# Nanobody design notes: Antibiotic biosynthesis monooxygenase (Mycobacterium paragordonae)

The target is Antibiotic biosynthesis monooxygenase from Mycobacterium paragordonae, and the binder is a nanobody.

Target sequence: MAVIVILELQFKPESVAAGRELMGRTLEVTRAFDGNLQTDVWVDEDDEAHWLIYEVWESIEADEAYRRFRAGEGKVTELPPLLAEPPNKKRYSTADV

Starting nanobody sequence: QVQLQESGGGLVQAGGSLRLSCAASGNISSILFIGWYRQAPGKEREFVASIYDDGLEFYADSVKGRFTISRDNAKNTVYLQMNSLKPEDTAVYYCAVRLYSSWGPYNELDYWGQGTQVTVSS

The predicted pose of the binder on its target:
């Protein structure tokens, strides 16, 4: 039912401040998006430019609707120039343990 | 279980253009990104461009401003428009996919096409 998405970003060292500002605006929209249950930002203690973003979506349909939004009118075109490398991303399901 | 079919390679003079296509079939909903990679004789395979599920595009510095990646969702096809081609762009071009189930370096992909030759003469 719930879907977990982990997004890894590596900002260029000189772009961390711009990245923080951009992601603040971007994730405000993410947190308000229908079906987003949680969105947290984890910053590497050893590298302020290295972030993990933890997202919980109520269903795969909610995650897929969010993806379509970001592929269209919600596209974050300001992000690629700030990154040292393309993002890593993985989707998980929950387990009852 | 994603199948990839490249097309559009060929011989072109320096300064010319080519458009590569990568048609994807199979479990399309599992794709995180589709990318283009190239390998010249005697060199390692290198990243060229990628397009993610959220529409973001990434380019190697050597091709920025000359190459454009795009997607036609109706055809499940990704294109690489290559303009202002140089002899240094001569290589076998591969499309490849990363799935949502994978984690790792961006140049380690889950499925690869067979490649299409691009030759730029001067």
């Amino acid at each position: 039912m719930a879907v977990i998405v982990i997004l890894e970003l590596q900002f260029k060292p000189e772009s961390v401040a711009a990245g923080r500002e951009l992601m603040g605006r971007t994730l405000e929209v993410t947190r308000a998006f229908d079906g987003n249950l949680q969105t947290d930002v984890w910053v590497d203690e050893d590298d302020e430019a290295h972030w993990l973003i933890y997202e919980v979506w109520e269903s795969i349909e909610a995650d897929e609707a969010y993806r379509r939004f970001r592929a269209g009118e919600g596209k974050v075109t300001e992000l690629p120039p700030l990154l040292a490398e393309p993002p890593n991303k993985k989707r998980y399901s929950t387990a009852d343990v | 279980q994603v199948q990839l079919q490249e097309s559009g390679g060929g011989l072109v003079q320096a300064g010319g253009s080519l458009r590569l296509s990568c048609a994807a079939s199979g479990n399309i909903s599992s794709i995180l990104f589709i990318g283009w990679y190239r390998q010249a004789p005697g060199k390692e395979r290198e990243f060229v461009a990628s397009i993610y599920d959220d529409g973001l595009e990434f380019y190697a510095d050597s091709v920025k401003g000359r190459f454009t990646i795009s997607r036609d969702n109706a055809k499940n096809t990704v294109y690489l428009q290559m303009n202002s081609l140089k002899p240094e762009d001569t290589a076998v071009y591969y499309c490849a996919v990363r799935l949502y189930s994978s984690w790792g370096p961006y140049n380690e992909l889950d499925y690869w096409g067979q490649g299409t030759q691009v030759t730029v003469s001067s």

Structures and outcomes alike are computed, not measured: each interface was generated by a model and then scored to predict the effect on binding, so whether any of these designs really binds is unknown.

1. The first mutant carries Ser101Tyr, in CDR3 of the binder. It ranks far lower than the starting design, which stays the running best. Ser101 is a small residue whose backbone hydrogen-bonds to target Lys90. With tyrosine there, that bond is gone and the new ring only grazes target Lys90 and Arg91. The neighborhood shifts too: binder Tyr100 loses its packing on target Arg67 and its backbone pairing with Arg91, though it now rests on Lys90, and binder Leu56 lets go of Leu79. A likely reason is size, since a bulky ring in place of a small side chain may push this stretch of the loop out of position.

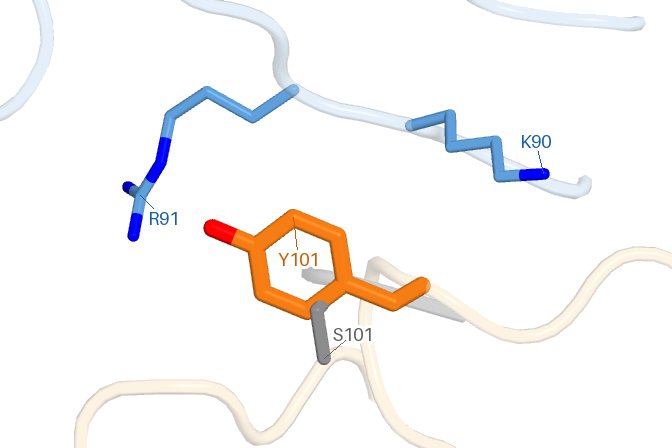
Ser101Tyr in close-up, with the old side chain in gray, the new one in orange and target residues Lys90 and Arg91 in blue. These views use one predicted model apiece and draw its polar contacts as dashes; some don't hold up in repeat predictions, and the text doesn't count them.

2. Leu32Arg changes a CDR1 residue of the binder. Predicted affinity falls sharply, and the starting design remains the running best. Leu32 lies against target Lys89, giving the loop a small nonpolar contact. The arginine that replaces it has no reliably modelled position, so its contacts cannot be read. The probable problem is charge: arginine is positive, as is the lysine that leucine was covering, and the nonpolar contact is given up as well.

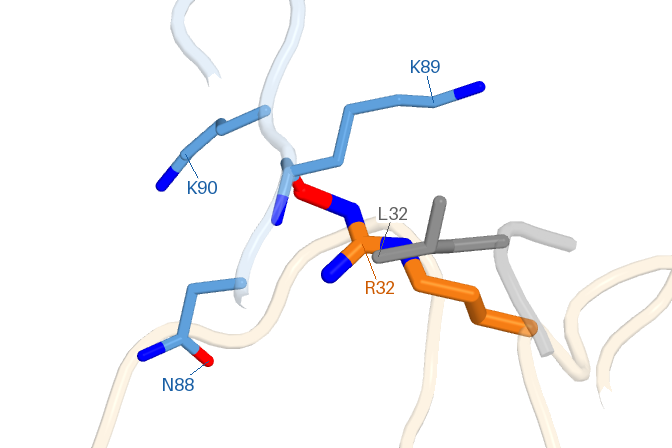
Leu32Arg in close-up, with target residues Asn88, Lys89 and Lys90.

3. Leu56Met is a substitution in CDR2, one nonpolar side chain for another. The mutant is computed to be strongly unfavorable against the running best, still the starting design. Leu56 sits among target Lys75, Val76, Leu79 and Pro80, a largely nonpolar patch. Methionine keeps its hold on Leu79 and Pro80 but no longer packs against Lys75 and Val76. Both side chains are hydrophobic, so polarity is not the issue; the more flexible methionine probably fills this patch less well than the branched leucine.

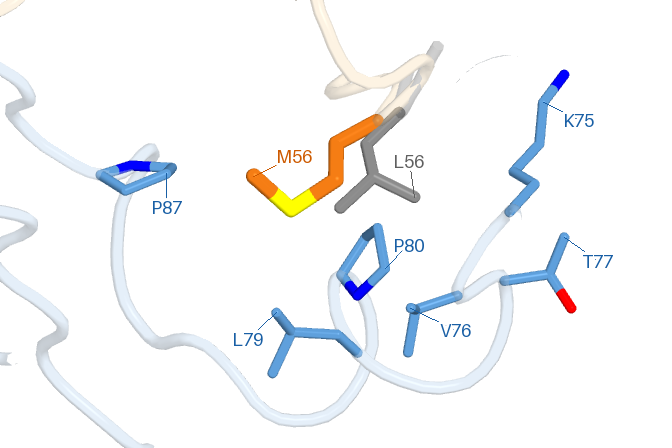
Leu56Met in close-up, with target residues Lys75, Val76, Thr77, Leu79, Pro80 and Pro87.

4. Leu32Phe returns to the CDR1 position of the second mutant. This one ranks higher than the starting design and becomes the new running best, so Phe32 is carried forward. Where leucine rests on target Lys89 alone, phenylalanine spreads over Pro87, Asn88 and Lys89. There is a price nearby: the side chain of binder Tyr52 loses its hydrogen bond to the backbone of target Pro87, and binder Asp53 gives up its salt bridge with Arg67 while keeping the one with Lys89. The larger aromatic surface presumably more than repays those losses.

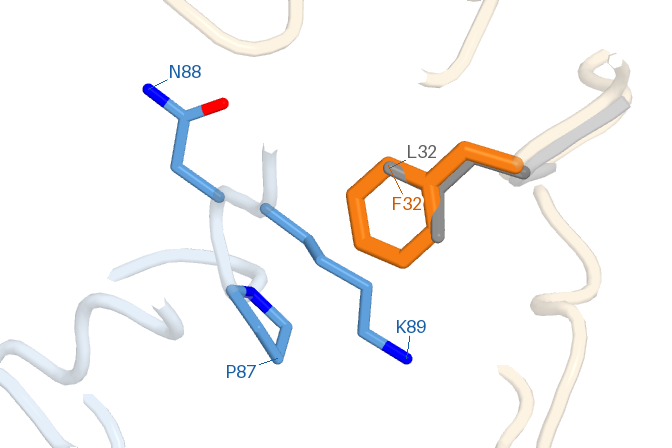
Leu32Phe in close-up, with target residues Pro87, Asn88 and Lys89.

5. Gly55Ser, in CDR2, adds a small polar side chain where the binder had none. Predicted affinity drops a long way below the running best, which is unchanged. Gly55 lies close to target Ala71 and Lys75 with hardly any contact. Serine does pack against Ala71, and elsewhere binder Phe33 gains contact with Pro86 and binder Phe58 with Glu85. On contacts alone this looks like an improvement, so they do not explain the result. One possibility is that the loop needs the freedom or the small size of glycine here.

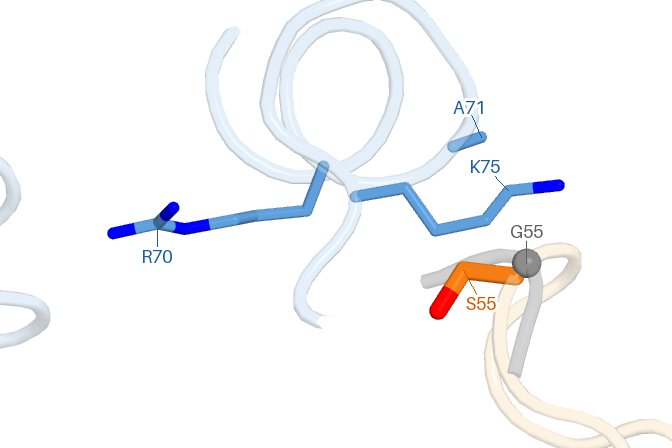
Gly55Ser in close-up, with target residues Arg70, Ala71 and Lys75.

6. Phe32Gln puts a polar, uncharged side chain at the CDR1 position that now holds phenylalanine. The mutant ranks lower than the running best, a plain loss but not among the large ones, and Phe32 stays. Glutamine still packs on target Lys89 and its side chain hydrogen-bonds to that residue's backbone, but the contact with Pro87 and Asn88 disappears. Other bonds appear around it: the backbone of binder Ser29 to Arg91, the Tyr52 side chain to the backbone of Pro87, and a salt bridge from binder Asp54 to Lys89. Even so, the prediction falls, which suggests that the aromatic surface is worth more here than the added polar contacts.

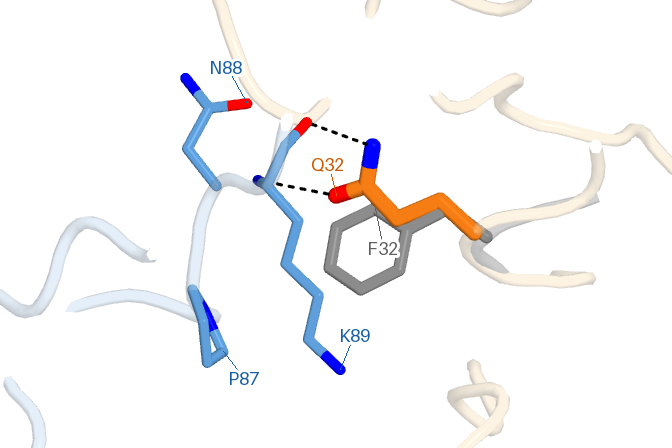
Phe32Gln in close-up, with target residues Pro87, Asn88 and Lys89.

7. Glu57Asn removes a negative charge from CDR2. It is computed to be highly unfavorable, and the running best does not change. In that design Glu57 comes only lightly near target Lys75 and Pro80. The asparagine is not placed with confidence, so its own contacts stay unknown. Losing an acidic group close to a lysine may contribute, but with so slight a contact to begin with, this is a tentative reading.

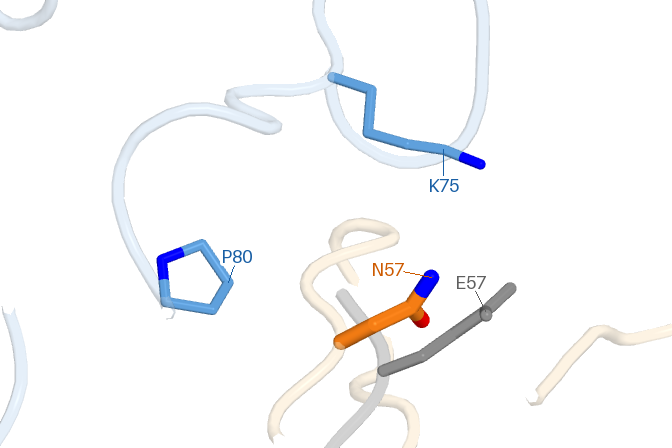
Glu57Asn in close-up, with target residues Lys75 and Pro80.

8. Asp54Ser, also in CDR2, swaps an acidic side chain for a small neutral one. Predicted affinity is far lower than that of the running best, which keeps Asp54. The aspartate lies near target Arg67, Arg70, Ala71 and Lys75, touching them only lightly. Serine packs on Arg70, and the Tyr52 side chain regains its hydrogen bond to the backbone of Pro87. Against that, binder Leu56 loses Leu79, and the backbone of binder Gly104 loses its bond to Asn88. The likeliest cause is the missing negative charge, in a spot surrounded by positive target residues.

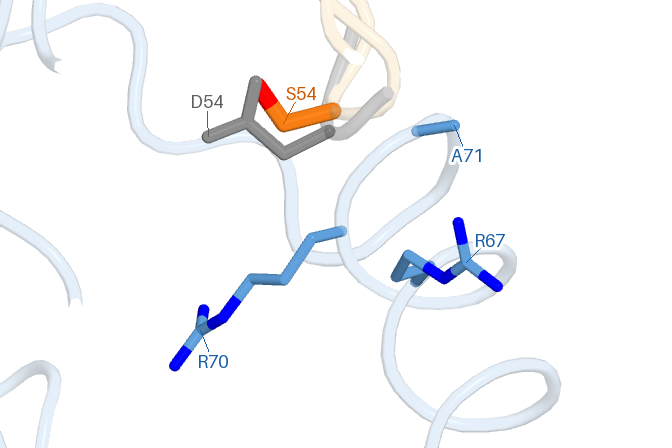
Asp54Ser in close-up, with target residues Arg67, Arg70 and Ala71.

9. Ile31Val trims a nonpolar CDR1 side chain slightly. The mutant ranks lower than the running best, by a plain rather than a large margin, and is not kept. Ile31 has no lasting contact with the target, and valine does no more than brush Arg67. The contacts therefore offer no explanation. An effect within the binder, such as slightly looser packing around the loop, is possible but not shown.

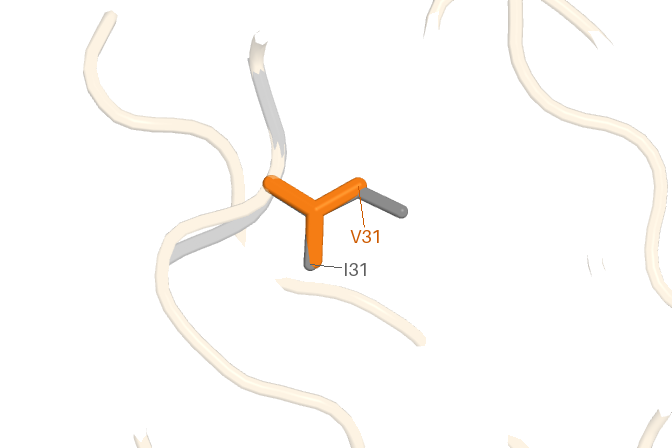
Ile31Val in close-up; no target residue is close enough to be drawn.

10. Gly55Leu places a large nonpolar side chain at the CDR2 glycine. Its predicted affinity falls far below the running best, and Gly55 remains. Leucine packs on target Ala71, its backbone hydrogen-bonds to Lys75, binder Phe47 reaches Pro86, and the Tyr52 side chain bonds to the backbone of Pro87. In exchange, Phe32 loses Pro87, Leu56 loses Leu79, and binder Lys64 ends up close to target Lys12, a pairing of like charges. Serine at this position also scores poorly despite being much smaller, so the trouble may lie in having any side chain here.

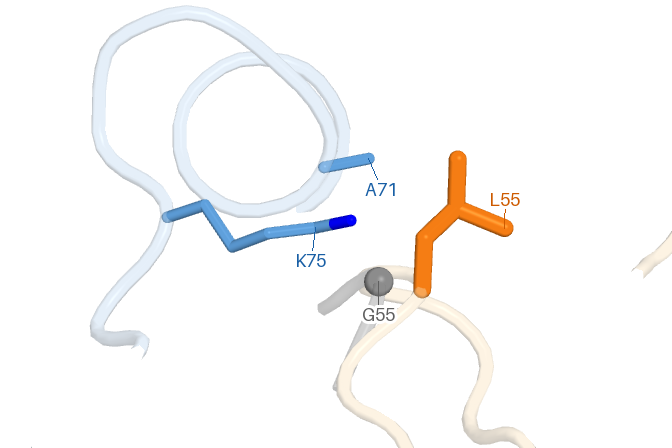
Gly55Leu in close-up, with target residues Ala71 and Lys75.

11. Asp54Leu replaces the CDR2 aspartate with a nonpolar residue. It ranks far lower than the running best, so Asp54 is retained. The aspartate sits lightly among target Arg67, Arg70, Ala71 and Lys75, whereas the leucine cannot be placed reliably. As with serine, the negative charge is gone, and leucine brings nothing that would suit positively charged neighbors; that is the probable reason.

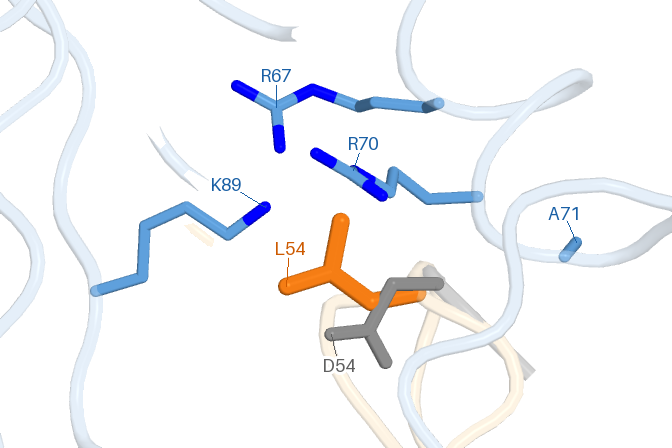
Asp54Leu in close-up, with target residues Arg67, Arg70, Ala71 and Lys89.

12. Gly104Asn gives a side chain to a CDR3 glycine. The prediction is strongly unfavorable, and the running best stands. Gly104 meets the target through its backbone, which hydrogen-bonds to Asn88. The mutant's asparagine has no trustworthy position, so whether that bond survives cannot be said. The added bulk may disturb a close backbone approach.

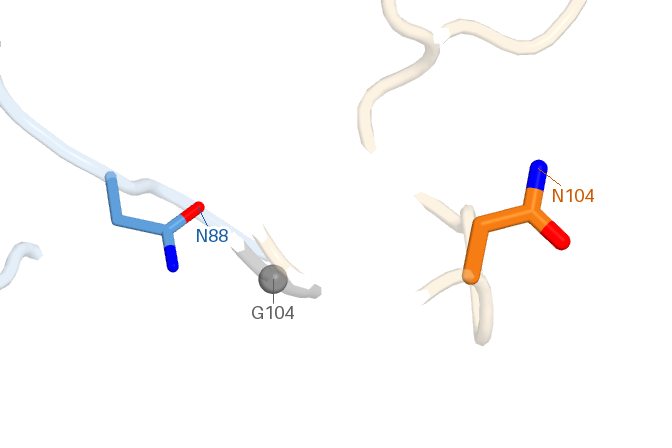
Gly104Asn in close-up, the variant laid onto the earlier design's pose, with target residue Asn88.

13. Ser29Leu exchanges a small polar CDR1 residue for a larger nonpolar one. Predicted affinity falls steeply against the running best, which is unchanged. Ser29 only skims target Glu64, Arg67 and Arg91; leucine skims Arg91 alone. Asp54 gains a salt bridge with Lys89 and a backbone bond with Ala71, and the Tyr52 side chain bonds to the backbone of Pro87. Meanwhile Phe32 loses Pro87, Leu56 loses Leu79, and Tyr100 loses its backbone pairing with Arg91. A nonpolar side chain beside charged target residues is a poor match, which may be part of the cause.

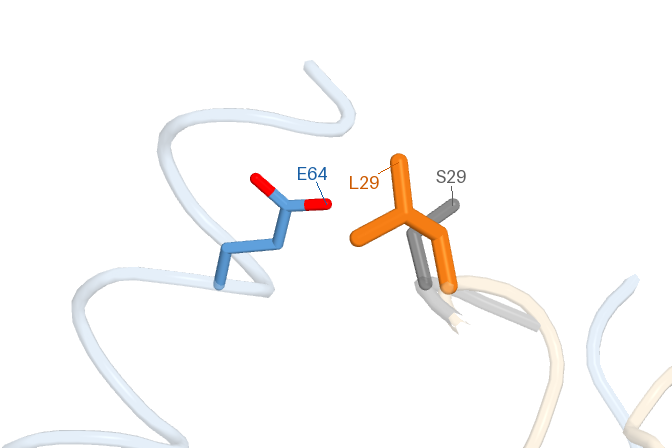
Ser29Leu in close-up, with target residue Glu64.

14. Phe32Glu brings a negative charge to the CDR1 position. The mutant ranks far below the running best, and Phe32 is kept. Phenylalanine covers target Pro87, Asn88 and Lys89; the glutamate has no dependable modelled position. An acid near Lys89 might seem attractive, yet the prediction says otherwise. The loss of aromatic surface is the likely reason, and it agrees with the lower rank of glutamine here.

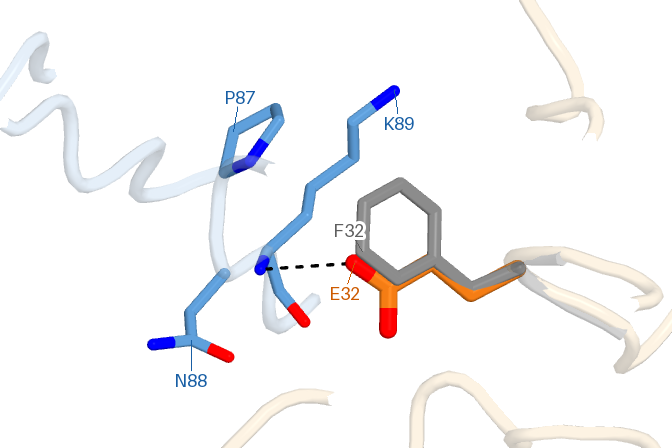
Phe32Glu in close-up, with target residues Pro87, Asn88 and Lys89.

15. Asp54Glu keeps the negative charge in CDR2 and lengthens the side chain. This mutant ranks higher than the running best and replaces it, so Glu54 is carried forward together with Phe32. Aspartate makes only light contact with target Arg67, Arg70, Ala71 and Lys75. Glutamate packs firmly on Arg67 and Arg70 and forms a salt bridge with Lys89. The extra length probably lets the same charge reach its positive partners better, in keeping with the losses seen for neutral serine and leucine.

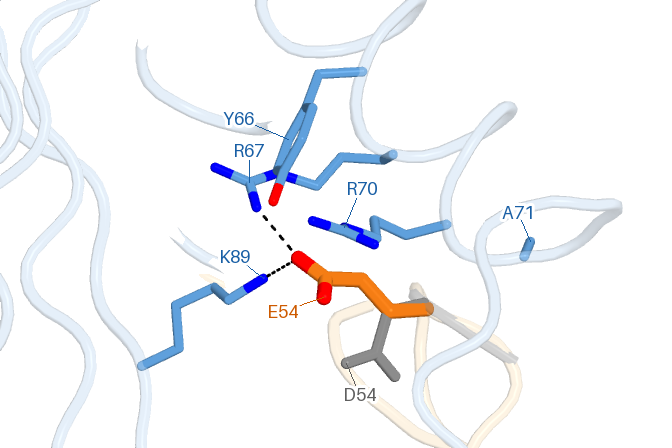
Asp54Glu in close-up, with target residues Tyr66, Arg67, Arg70, Ala71 and Lys89.

16. Ser101Ala removes the hydroxyl group from the CDR3 serine. It is computed to be far less favorable than the running best, and Ser101 stays. The serine's recorded bond to target Lys90 comes from its backbone, which alanine also has, but the alanine is not modelled with confidence. The contacts leave the size of the loss unexplained. The hydroxyl may help hold the loop in shape, though nothing here shows it.

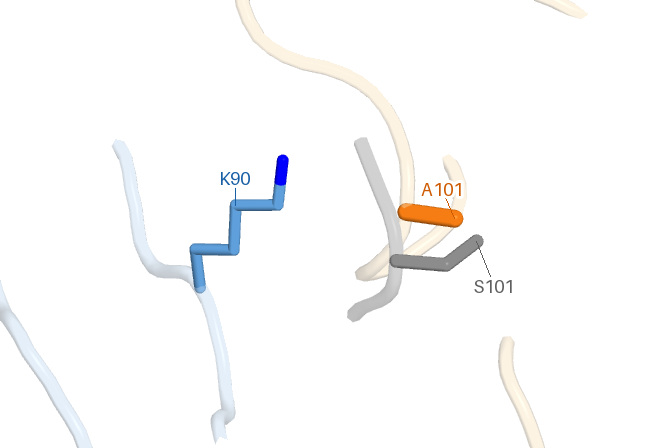
Ser101Ala in close-up, with target residue Lys90.

17. Arg98Lys keeps the positive charge at a CDR3 position but changes the group that carries it. Predicted affinity is much lower than for the running best, which keeps Arg98. The arginine hydrogen-bonds to target Asn88, while lysine scarcely meets it. Tyr52 regains its side-chain bond to the backbone of Pro87, the backbone of Gly55 bonds to Lys75, and binder Tyr106 packs on Asn88. Phe32 loses Pro87, Leu56 loses Leu79, and Tyr100 loses its backbone pairing with Arg91. Charge alone evidently does not replace arginine, and the lost bond to Asn88 is the simplest candidate for why.

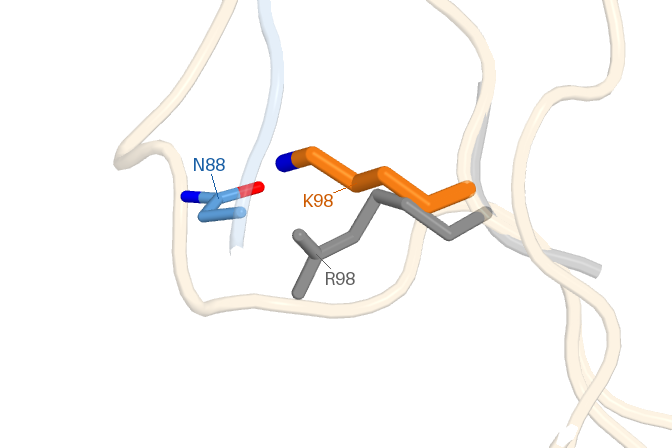
Arg98Lys in close-up, with target residue Asn88.

18. Ser29Gly strips the side chain from the CDR1 serine. The mutant ranks far lower, leaving the running best in place. Ser29 merely grazes target Arg91, and glycine has no steady contact with the target at all. So little is lost at the interface that the contacts do not account for the drop. Glycine's extra flexibility could unsettle the loop, but that is a guess.

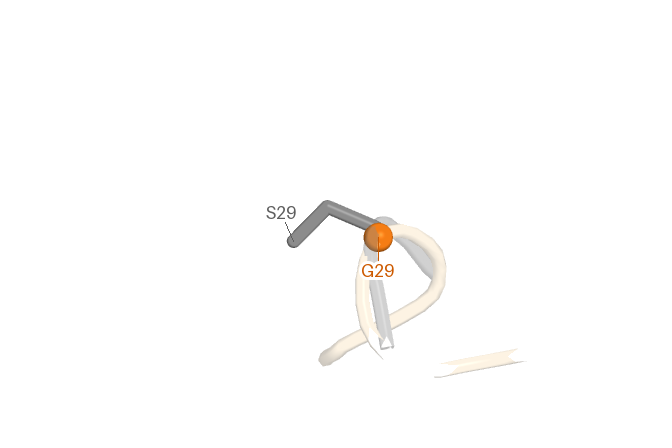
Ser29Gly in close-up, the old binder laid onto the new pose; no target residue is close enough to be drawn.

19. Asp53Gly deletes an acidic side chain from CDR2. Predicted affinity falls sharply, and the running best keeps Asp53. That aspartate forms a salt bridge with target Lys89. Glycine has no side chain to form one, and its modelled position is uncertain. Losing the negative charge opposite a lysine is the likely reason for the fall.

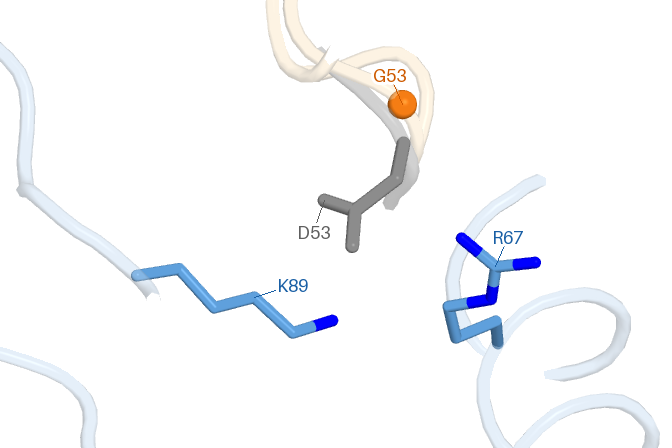
Asp53Gly in close-up, with target residues Arg67 and Lys89.

The overall best is the design from the fifteenth mutant, which combines Leu32Phe and Asp54Glu. It ranks far higher than the starting design, and its predicted interface is modelled with confidence.

Final nanobody sequence: QVQLQESGGGLVQAGGSLRLSCAASGNISSIFFIGWYRQAPGKEREFVASIYDEGLEFYADSVKGRFTISRDNAKNTVYLQMNSLKPEDTAVYYCAVRLYSSWGPYNELDYWGQGTQVTVSS

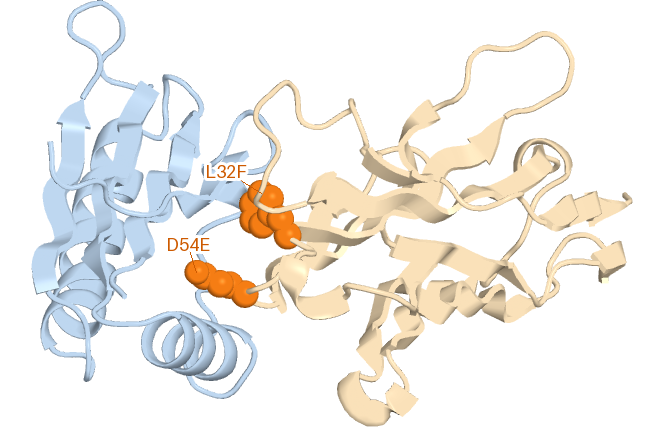
The whole final complex, with the target in pale blue, the binder in pale orange and the side chains that differ from the start as orange spheres.

What this target wants from a binder, as far as the predictions go, is nonpolar and aromatic cover combined with well-placed negative charge. At position 32 they favor phenylalanine, lying over target Pro87, Asn88 and Lys89. Leucine ranks below it, and arginine, glutamine and glutamate all lose against the design they were tried in. At position 54 they favor an acid facing Arg67, Arg70 and Lys89, with glutamate ahead of aspartate and neutral replacements far behind. Asp53 is best kept for its salt bridge with Lys89, and Glu57 is best kept too, though its role is less clear.

Leu56 suits the patch formed by Val76, Leu79 and Pro80, and even methionine is a poor stand-in. In CDR3, the predictions favor keeping Arg98 for its hydrogen bond to Asn88, and Ser101 and Gly104, whose backbones bond to Lys90 and Asn88. The substitutions tried at Gly55, both of which add a side chain, are strongly unfavorable, as are both a larger and a smaller residue at Ser29 and at Ser101. Ile31 is also better left alone, although its contacts do not say why.

Much of the remaining surface comes from aromatic residues that were never varied: Tyr52 and Phe58 on the target's prolines, Tyr100 on Lys89 and Arg91, Trp103 across Ile6, Glu8, Leu52 and Asn88 to Lys90, and Tyr106 on Glu85 and Pro86. Their contacts make them sensible to keep, but their importance is untested. The things to avoid are positive charge at position 32, loss of acids near the target's arginines and lysines, and new side chains at the loop glycines. A gain in contacts is not enough by itself: several mutants add some and still rank far lower.